The starting design was a 64-residue helical minibinder set against N-(5'-phosphoribosyl)anthranilate isomerase, a tryptophan biosynthesis enzyme from Gammaproteobacteria.

Target: MSRTRVKICGVTRVEDALLACELGADAIGMVMTASSPRCVPVERARAIREALPAFVDAVVLTHDLPADRVRAIIDGVRPDLVQFHGLEDAAFCGSFGVHYTKALGMDGDVDVRAVAAAHPQASGFVLDGHPPGQQGGRGKTFDWSRIPRDLGRPVILAGGLNPDNVGEAIRTVRPWAVDLASGVESSPGIKDAVKMRAFFAAVRAAQDEAQR

Starting design: MSEKRKKRRQVFRNQIPMMAEDGLIKNPKGMTEEEIEAVLELQAPYMTDEDLDAFYEVLQEVAQ

Structure prediction before any mutation:
């Protein structure tokens, strides 16, 4: 039985990153796009990355930025992964020498299999509840029956996850990972410790049930 | 002003306290033009020209 990994996204404070890691986060996401209320300066993202313990990935999120800006962000933060959240094609995403995930907005017509086929070098696919090509963070779920169950590539489930629904997500979708921002926040970009503890407890409970 | 630019400006207003906490801006409400230019130069590698223009406007507003 495979473990469900957890990414906590939209982290703006070192203390929130460290609590997430203590609770069992596998990845911390930092938003680098100016359209998001969770966007942080590069220096803050680097400080968060430098604070992470071993075996937790630092992920920067970009959205249709020019190549020289993506390169500068990579050099300034030194992330483990880039999550491309816009309409970037595989040639663009693969040009930076850093592993990447491709995000897909599921509120609309998107062909997940076609996107996955177009991105053979992607390390995984983030399926989020927002419209294609738009920034996430509204906390919206989508119809999970639309997720291909035999993709053969890591599926990272996002969009509207919270302590109350993540158990169902794990049991029904069986994703490689779950990813959330607003579902554990007190306000955009500020994580709530009580909600984070509840979320990780719900993930653990769902995993224990799945092993029975 | 477009909704896109309004969102960007609010994001930049949110970032200025972070920069102050991190020592990149010593006194946000008292920035001189020279200090504003220094902050812009520091951020230039990471921002598009459109974003830098919006950021400059916000820095001016915060400084006064």
């Amino acid at each position: 039985m495979s473990r469900t990994r957890v990414k906590i996204c939209g982290v703006t404070r070192v203390e929130d990153a460290l609590l997430a890691c203590e609770l069992g986060a596998d990845a911390i996401g930092m938003v680098m796009t100016a359209s998001s209320p969770r966007c942080v300066p590069v220096e803050r993202a680097r400080a968060i990355r430098e604070a992470l313990p071993a075996f937790v990935d630092a992920v920067v999120l970009t959205h249709d930025l020019p190549a020289d800006r993506v390169r500068a962000i990579i050099d300034g933060v030194r992330p483990d992964l880039v999550q491309f959240h816009g309409l970037e094609d595989a040639a663009f995403c693969g040009s930076f020498g850093v592993h990447y995930t491709k995000a897909l907005g599921m509120d609309g017509d998107v062909d997940v299999r076609a996107v996955a086929a177009a991105h053979p070098q992607a390390s995984g696919f983030v399926l989020d509840g927002h419209p294609p090509g738009q920034q996430g963070g509204r906390g919206k779920t989508f119809d999970w029956s639309r997720i291909p169950r035999d993709l053969g590539r890591p599926v990272i489930l996002a969009g509207g996850l919270n302590p109350d629904n993540v158990g169902e997500a794990i049991r029904t979708v069986r994703p490689w990972a779950v990813d959330l921002a607003s579902g554990v926040e007190s306000s955009p970009g500020i994580k709530d410790a009580v909600k984070m503890r509840a979320f990780f407890a719900a993930v653990r409970a769902a995993q224990d049930e799945a092993q029975r | 002003m477009s909704e896109k630019r309004k969102k960007r400006r609010q994001v930049f207003r949110n970032q200025i306290p972070m920069m102050a906490e991190d020592g990149l801006i010593k006194n946000p409400k008292g920035m001189t033009e020279e200090e504003i230019e220094a902050v812009l130069e520091l951020q230039a590698p990471y921002m598009t020209d459109e974003d830098l223009d919006a950021f400059y406007e916000v820095l001016q507003e915060v400084a006064q």

The binder's first helix lay along the target loop from A34 to P41, with its E21 and D22 forming salt bridges to target R44. Its second helix met target E43, and the following loop set Y46 against target V42, A72 and I73. All structures and binding changes here come from a computational model, not from measurement.

## Design 1: four positions

F12Y/L42M/Q43N/A44Q was predicted to impair binding severely. In the first helix, F12 had rested on target A34. In the second, L42 had packed against target E43, Q43 had hydrogen-bonded to it, and A44 had grazed target R69. The shorter asparagine may have fallen short of E43, but the variant had no reliable placement to inspect.

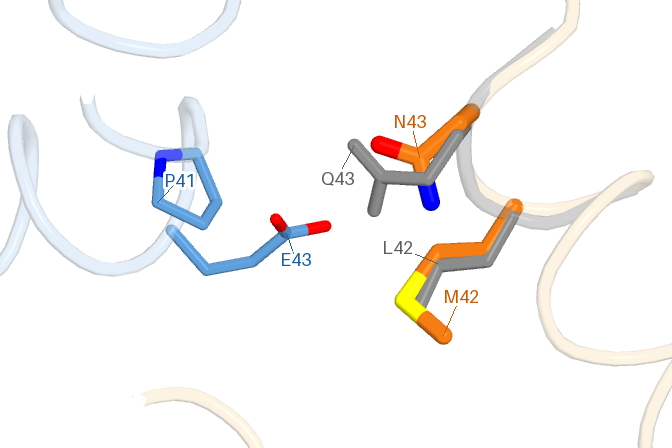
Q43N and L42M overlaid on the parent pose near target P41 and E43, with old side chains gray, new ones orange and target residues blue. In every panel, a dashed line is a polar contact in that particular model; the discussion ignores those that don't recur across predictions.

## Design 2: a loop and the second helix

With L24N/A44G, predicted binding fell sharply. No trustworthy pose emerged. Asparagine replaced a loop leucine that had leaned on target E43, while glycine probably loosened the second helix near target R69.

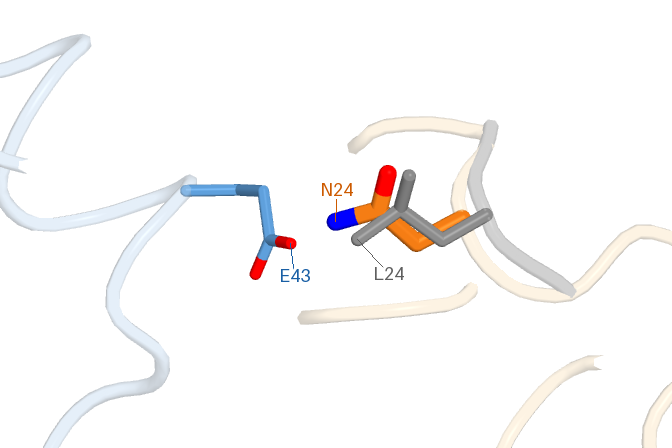
L24N overlaid on the parent pose beside target E43.

## Design 3: the first and third helices

V11L/D51N was also predicted to weaken binding greatly. V11 had fitted against target A34, S36 and C39, whereas the longer leucine met S35, S36 and P37, and binder Q15 lost its packing on target V40. Position 51 still only brushed target A34. The shift suggests that leucine fitted this loop poorly.

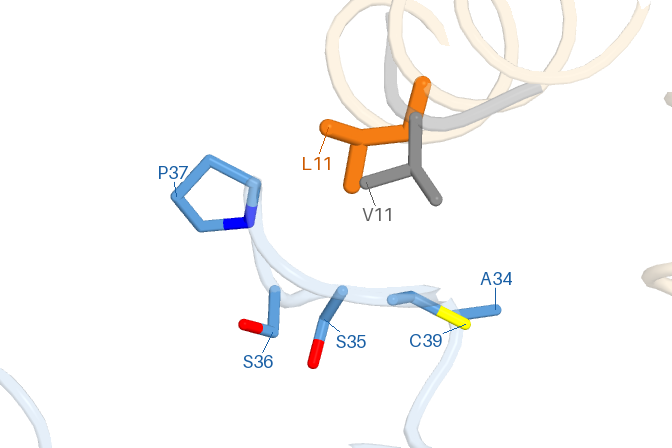
V11L beside target A34, S35, S36, P37 and C39.

## Design 4: two polar substitutions

The model predicted a large loss of binding for V11S/L42N. It could not place the variant with confidence. Both substitutions made a nonpolar helix residue polar, one facing the target's A34 loop and the other its E43, and their effects could not be separated.

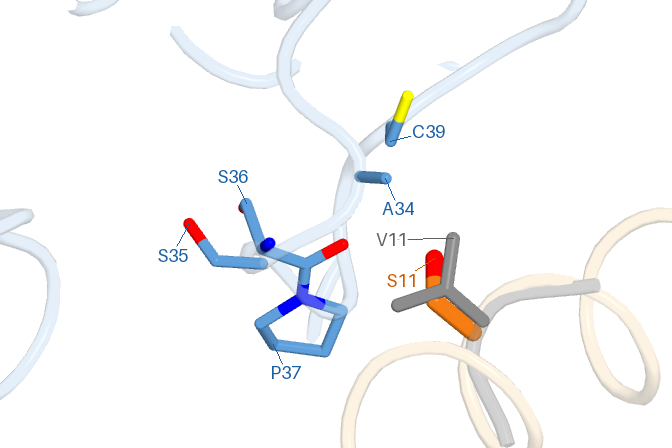
V11S overlaid on the parent pose near target A34, S36 and C39.

## Design 5: proline and tyrosine

F12P/L24Y was predicted to impair binding heavily. Its pose was uncertain. Proline cannot donate a backbone hydrogen bond and may have disrupted the first helix beside target A34, while tyrosine added bulk where L24 had met target E43.

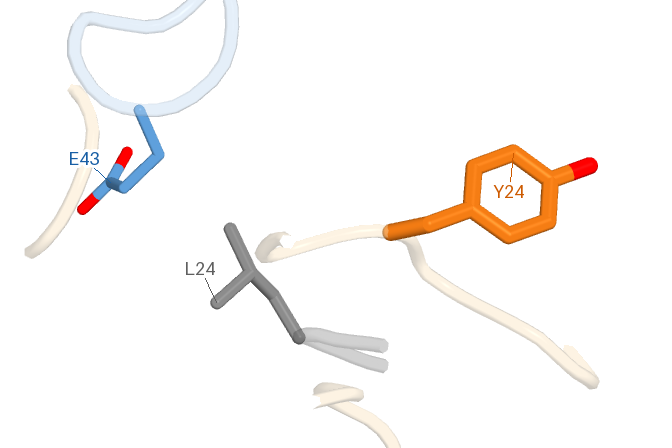
L24Y overlaid on the parent pose next to target E43.

## Design 6: around the acidic pair

Predicted binding dropped steeply with M19I/E21H/D22S/M47A. No dependable pose was found. The variant gave up both acids that had paired with target R44, a plausible cause. It also altered M19, which had packed on target P41, and loop residue M47, whose backbone had bonded to target R69.

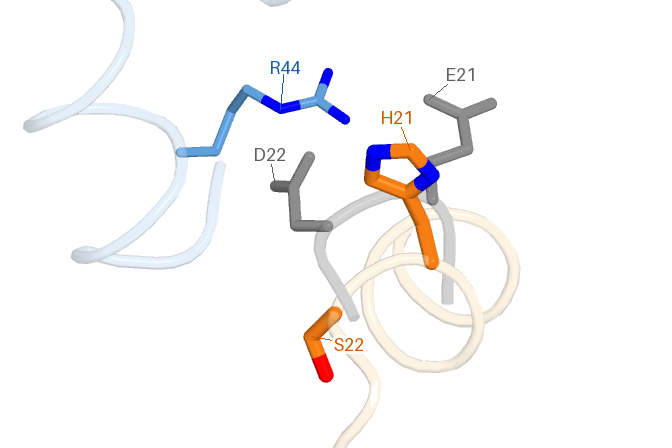
E21H and D22S overlaid on the parent pose at target R44.

## Design 7: across two helices

K7R/F12D/D22S/A44G was predicted to bind far more weakly. The model settled on no convincing arrangement. K7 and A44 had scarcely reached the target, but F12D put a charge where a ring had covered target A34, and D22S removed an acid from beside target R44.

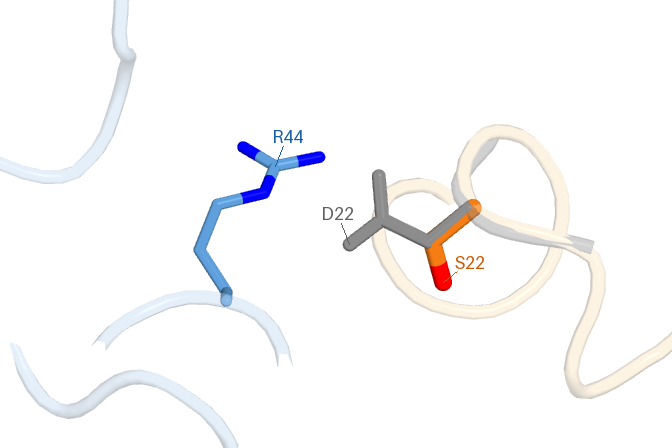
D22S overlaid on the parent pose near target R44.

## Design 8: the loop after the second helix

Y46H/T48S was predicted to impair binding, though less drastically. Histidine kept tyrosine's contacts with target V42, A72 and I73, but its smaller, more polar ring may have suited that greasy patch less well. T48 had packed on target P66, whereas serine only skimmed target R69.

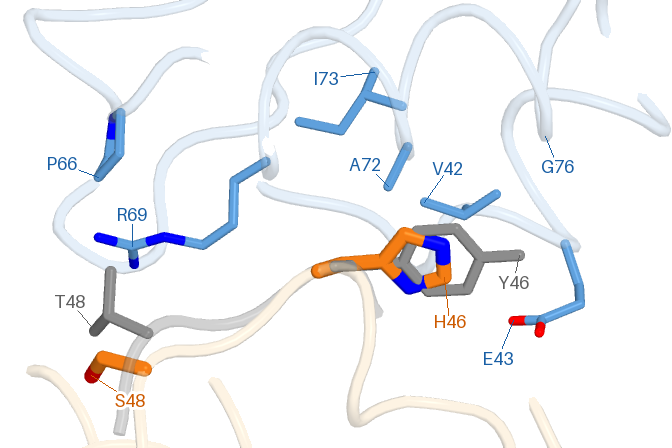
Y46H and T48S among target V42, P66, R69, A72 and I73.

## Design 9: two conservative swaps

For E21D/M47L, the prediction was much weaker binding. The pose became unreliable. Aspartate kept the charge of E21 but, being one carbon shorter, may have struggled to reach target R44. M47 had bonded to target R69 through its backbone, so leucine's role was unclear.

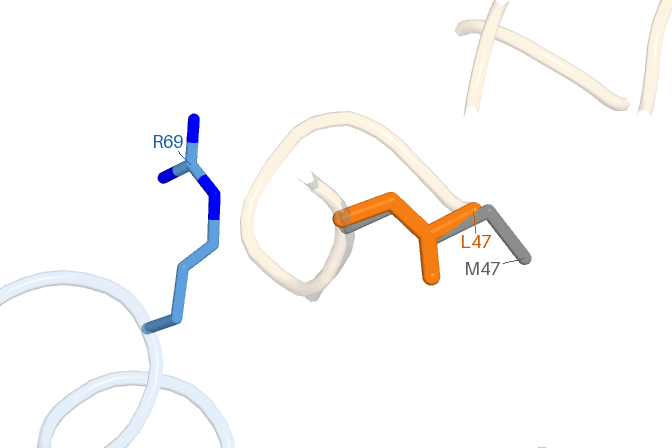
M47L overlaid on the parent pose beside target R69.

## Design 10: two polar contacts

D22W/Q43N was predicted to impair binding badly. It yielded no credible pose. Tryptophan could not replace the salt bridge to target R44, and asparagine shortened the side chain that had bonded to target E43, so either might have been responsible.

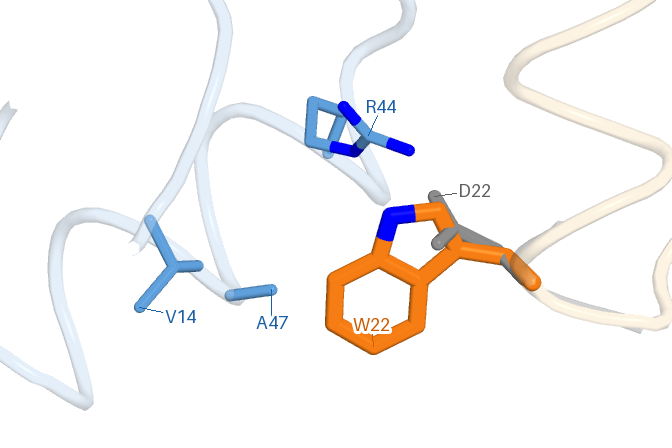
D22W overlaid on the parent pose near target V14, R44 and A47.

## Design 11: the first helix and a loop

R8I/M47Q was predicted to improve binding, and it became the parent sequence. R8 had packed on target A34, while isoleucine sat on S35. Q47 only grazed target A34 and R69, without the earlier backbone bond, and binder F12 lost its packing on A34. These contacts did not explain the gain, though shedding a positive charge may have helped near an arginine-rich surface.

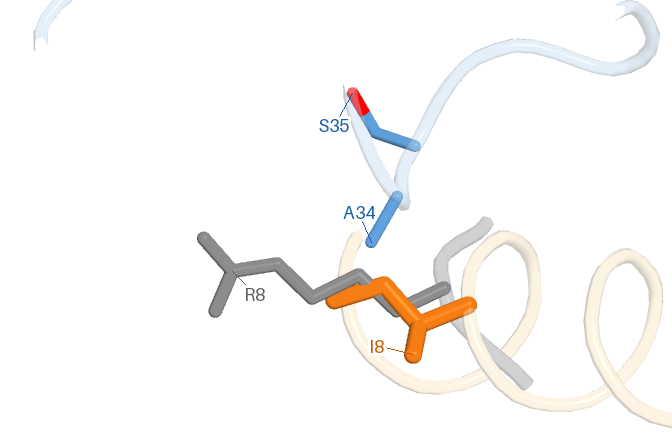
R8I next to target A34 and S35.

## Design 12: two nonpolar replacements

V11I/Y46M brought a large predicted loss of binding. The pose was doubtful. Isoleucine added bulk where V11 had met target A34 and C39, and flexible methionine replaced the flat ring that had covered target V42, A72 and I73.

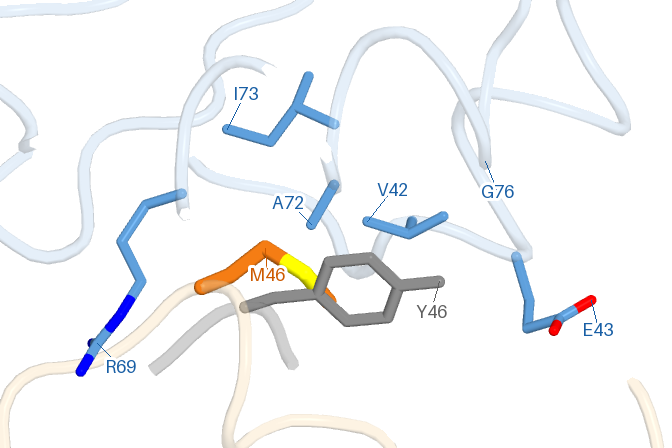
Y46M near target V42, A72 and I73.

## Design 13: back to the 46 loop

Y46F/T48S was predicted to strengthen binding and was carried forward. Phenylalanine kept the packing on target V42, A72 and I73, position 48 still barely reached target R69, and binder I8 lost contact with target S35. Design 8 had also carried T48S, which hints that phenylalanine suited this patch better than histidine, although the parent sequences differed.

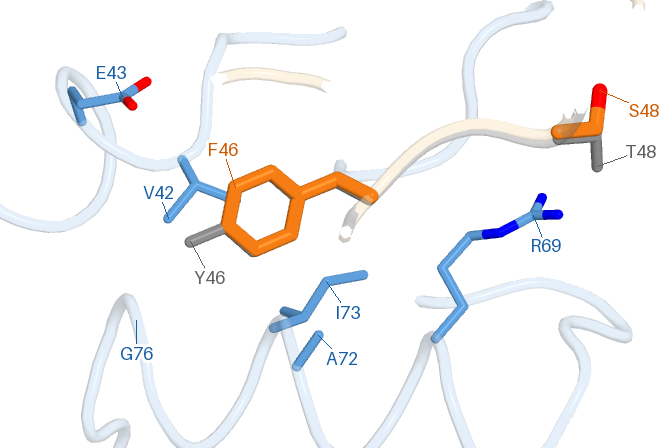
Y46F and T48S near target V42, R69, A72 and I73.

## Design 14: along the first helix

Predicted binding improved with V11S/Q15Y/M18I/F46Y, making it the new parent sequence. Where valine had only packed, S11 hydrogen-bonded to the backbone of target A34 and S36. Y15 lay across target C39, V40 and P41, bonding to the V40 backbone where glutamine had bonded to that of C39. I18 packed on target P41 and R44, giving up methionine's V40 contact and backbone bond to R44, and Y46 held the same patch as phenylalanine.

Binder I8 regained target S35, while binder M19 left P41. No single substitution could be credited, but V11S, which had also appeared in design 4, was evidently acceptable in this setting.

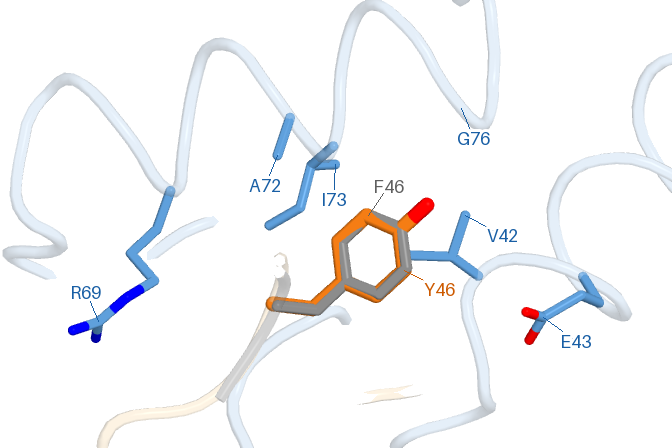
F46Y against target V42, A72 and I73.

## Design 15: two hydroxyl groups

S11G/Y15F left predicted binding essentially unchanged, so the parent sequence stayed. Both side chains lost their hydrogen bonds to the target backbone, but F15 still covered target C39, V40 and P41, and binder Q47 gained a backbone bond to target R69. Ring packing may therefore have mattered more than either hydroxyl.

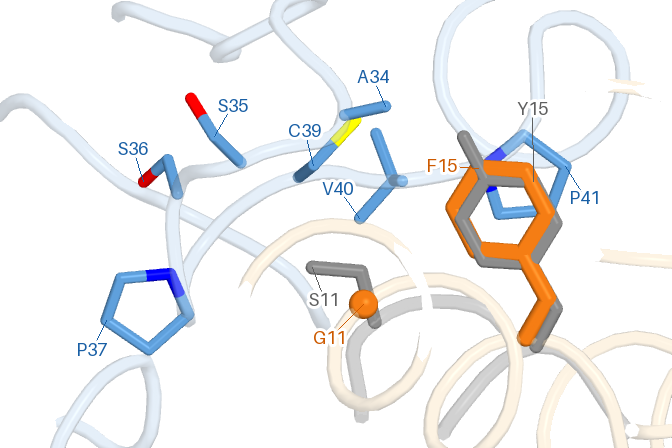
Y15F and S11G along the target loop from A34 to P41.

## Design 16: across the interface

I18L/E21D/L42F/Y46F was predicted to impair binding substantially. L18 kept target R44 but lost P41, and D21 barely reached R44, forfeiting the salt bridge. F46 lost target I73. New packing by F42 on target E43 and by M19 on P41 did not compensate. Y46F had been part of an improvement in design 13, whereas both designs with E21D fared poorly, making the shortened acid a likelier suspect.

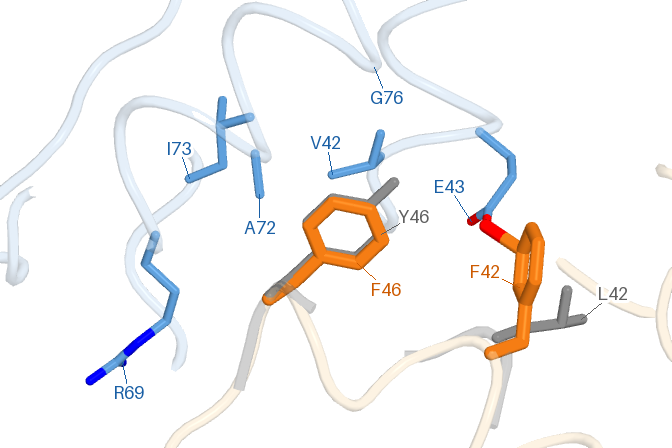
Y46F and L42F near target V42, E43, A72 and I73.

## Design 17: away from the interface

R5E/P17K was predicted to improve binding, and both substitutions were kept. Neither first-helix position touched the target steadily, before or after. Elsewhere, binder F12 and M19 regained target A34 and P41, and the binder's A44 backbone bonded to target R69, while K7 lost target S35 and Y15 lost its hydrogen bond. Removing a mid-helix proline may have steadied the helix, though R5E could also have contributed.

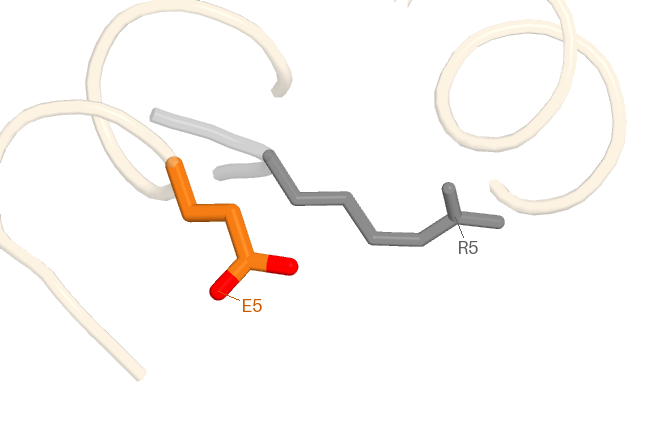
R5E, with no target residue close enough to be drawn.

## Design 18: the first helix and the 46 loop

A steep fall in predicted binding followed I8L/S11Y/Y46I/Q47V. The variant could not be placed reliably. I8 had packed on target A34 and S35, and Q47 had made a backbone bond to target R69. Tyrosine may have crowded the loop that S11 had bonded to, and isoleucine removed the ring from target V42, A72 and I73.

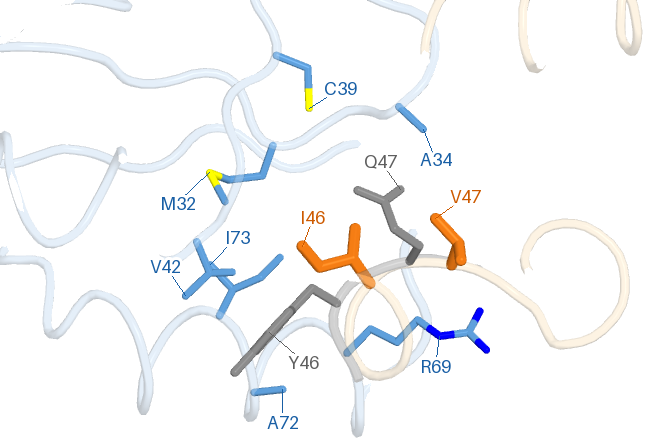
Y46I and Q47V overlaid on the parent pose near target A34, V42, R69, A72 and I73.

## What this target wants

Design 17 was the best overall, with a confidently modelled interface and far better predicted binding than the start. It carried R5E/R8I/V11S/Q15Y/P17K/M18I/M47Q/T48S.

Final design: MSEKEKKIRQSFRNYIKIMAEDGLIKNPKGMTEEEIEAVLELQAPYQSDEDLDAFYEVLQEVAQ

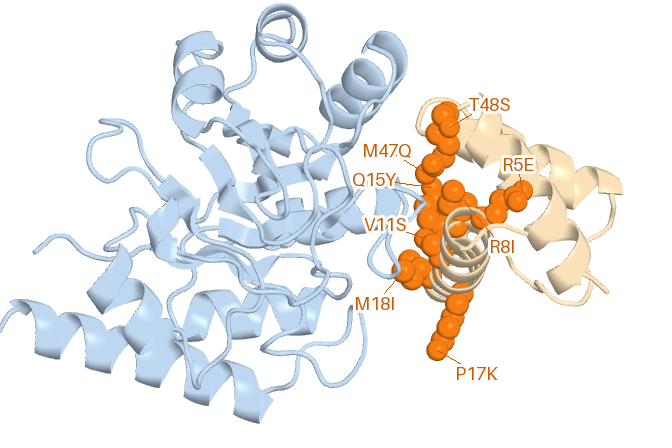
The final complex, with the target pale blue, the binder pale orange and side chains that differ from the start as orange spheres.

The predictions favor a proline-free first helix lying along the target's A34 to P41 loop, with a small residue at binder position 11, an aromatic ring at 15, and nonpolar packing from I8, F12, I18 and M19. They also favor E21 and D22 paired with target R44, and tyrosine or phenylalanine at 46 over target V42, A72 and I73. In the final model, binder L24 and Q43 held target E43, while D49 and the backbones of binder A44 and Q47 engaged target R69. Binder K7 remained near the like charge of target R138, a possible liability.

The changes to avoid, by these predictions, are enlarging position 11, shortening or removing the acids at 21 and 22, shortening Q43, and putting a smaller or nonaromatic side chain at 46. Every design changed several residues together, so these preferences are inferences from combinations.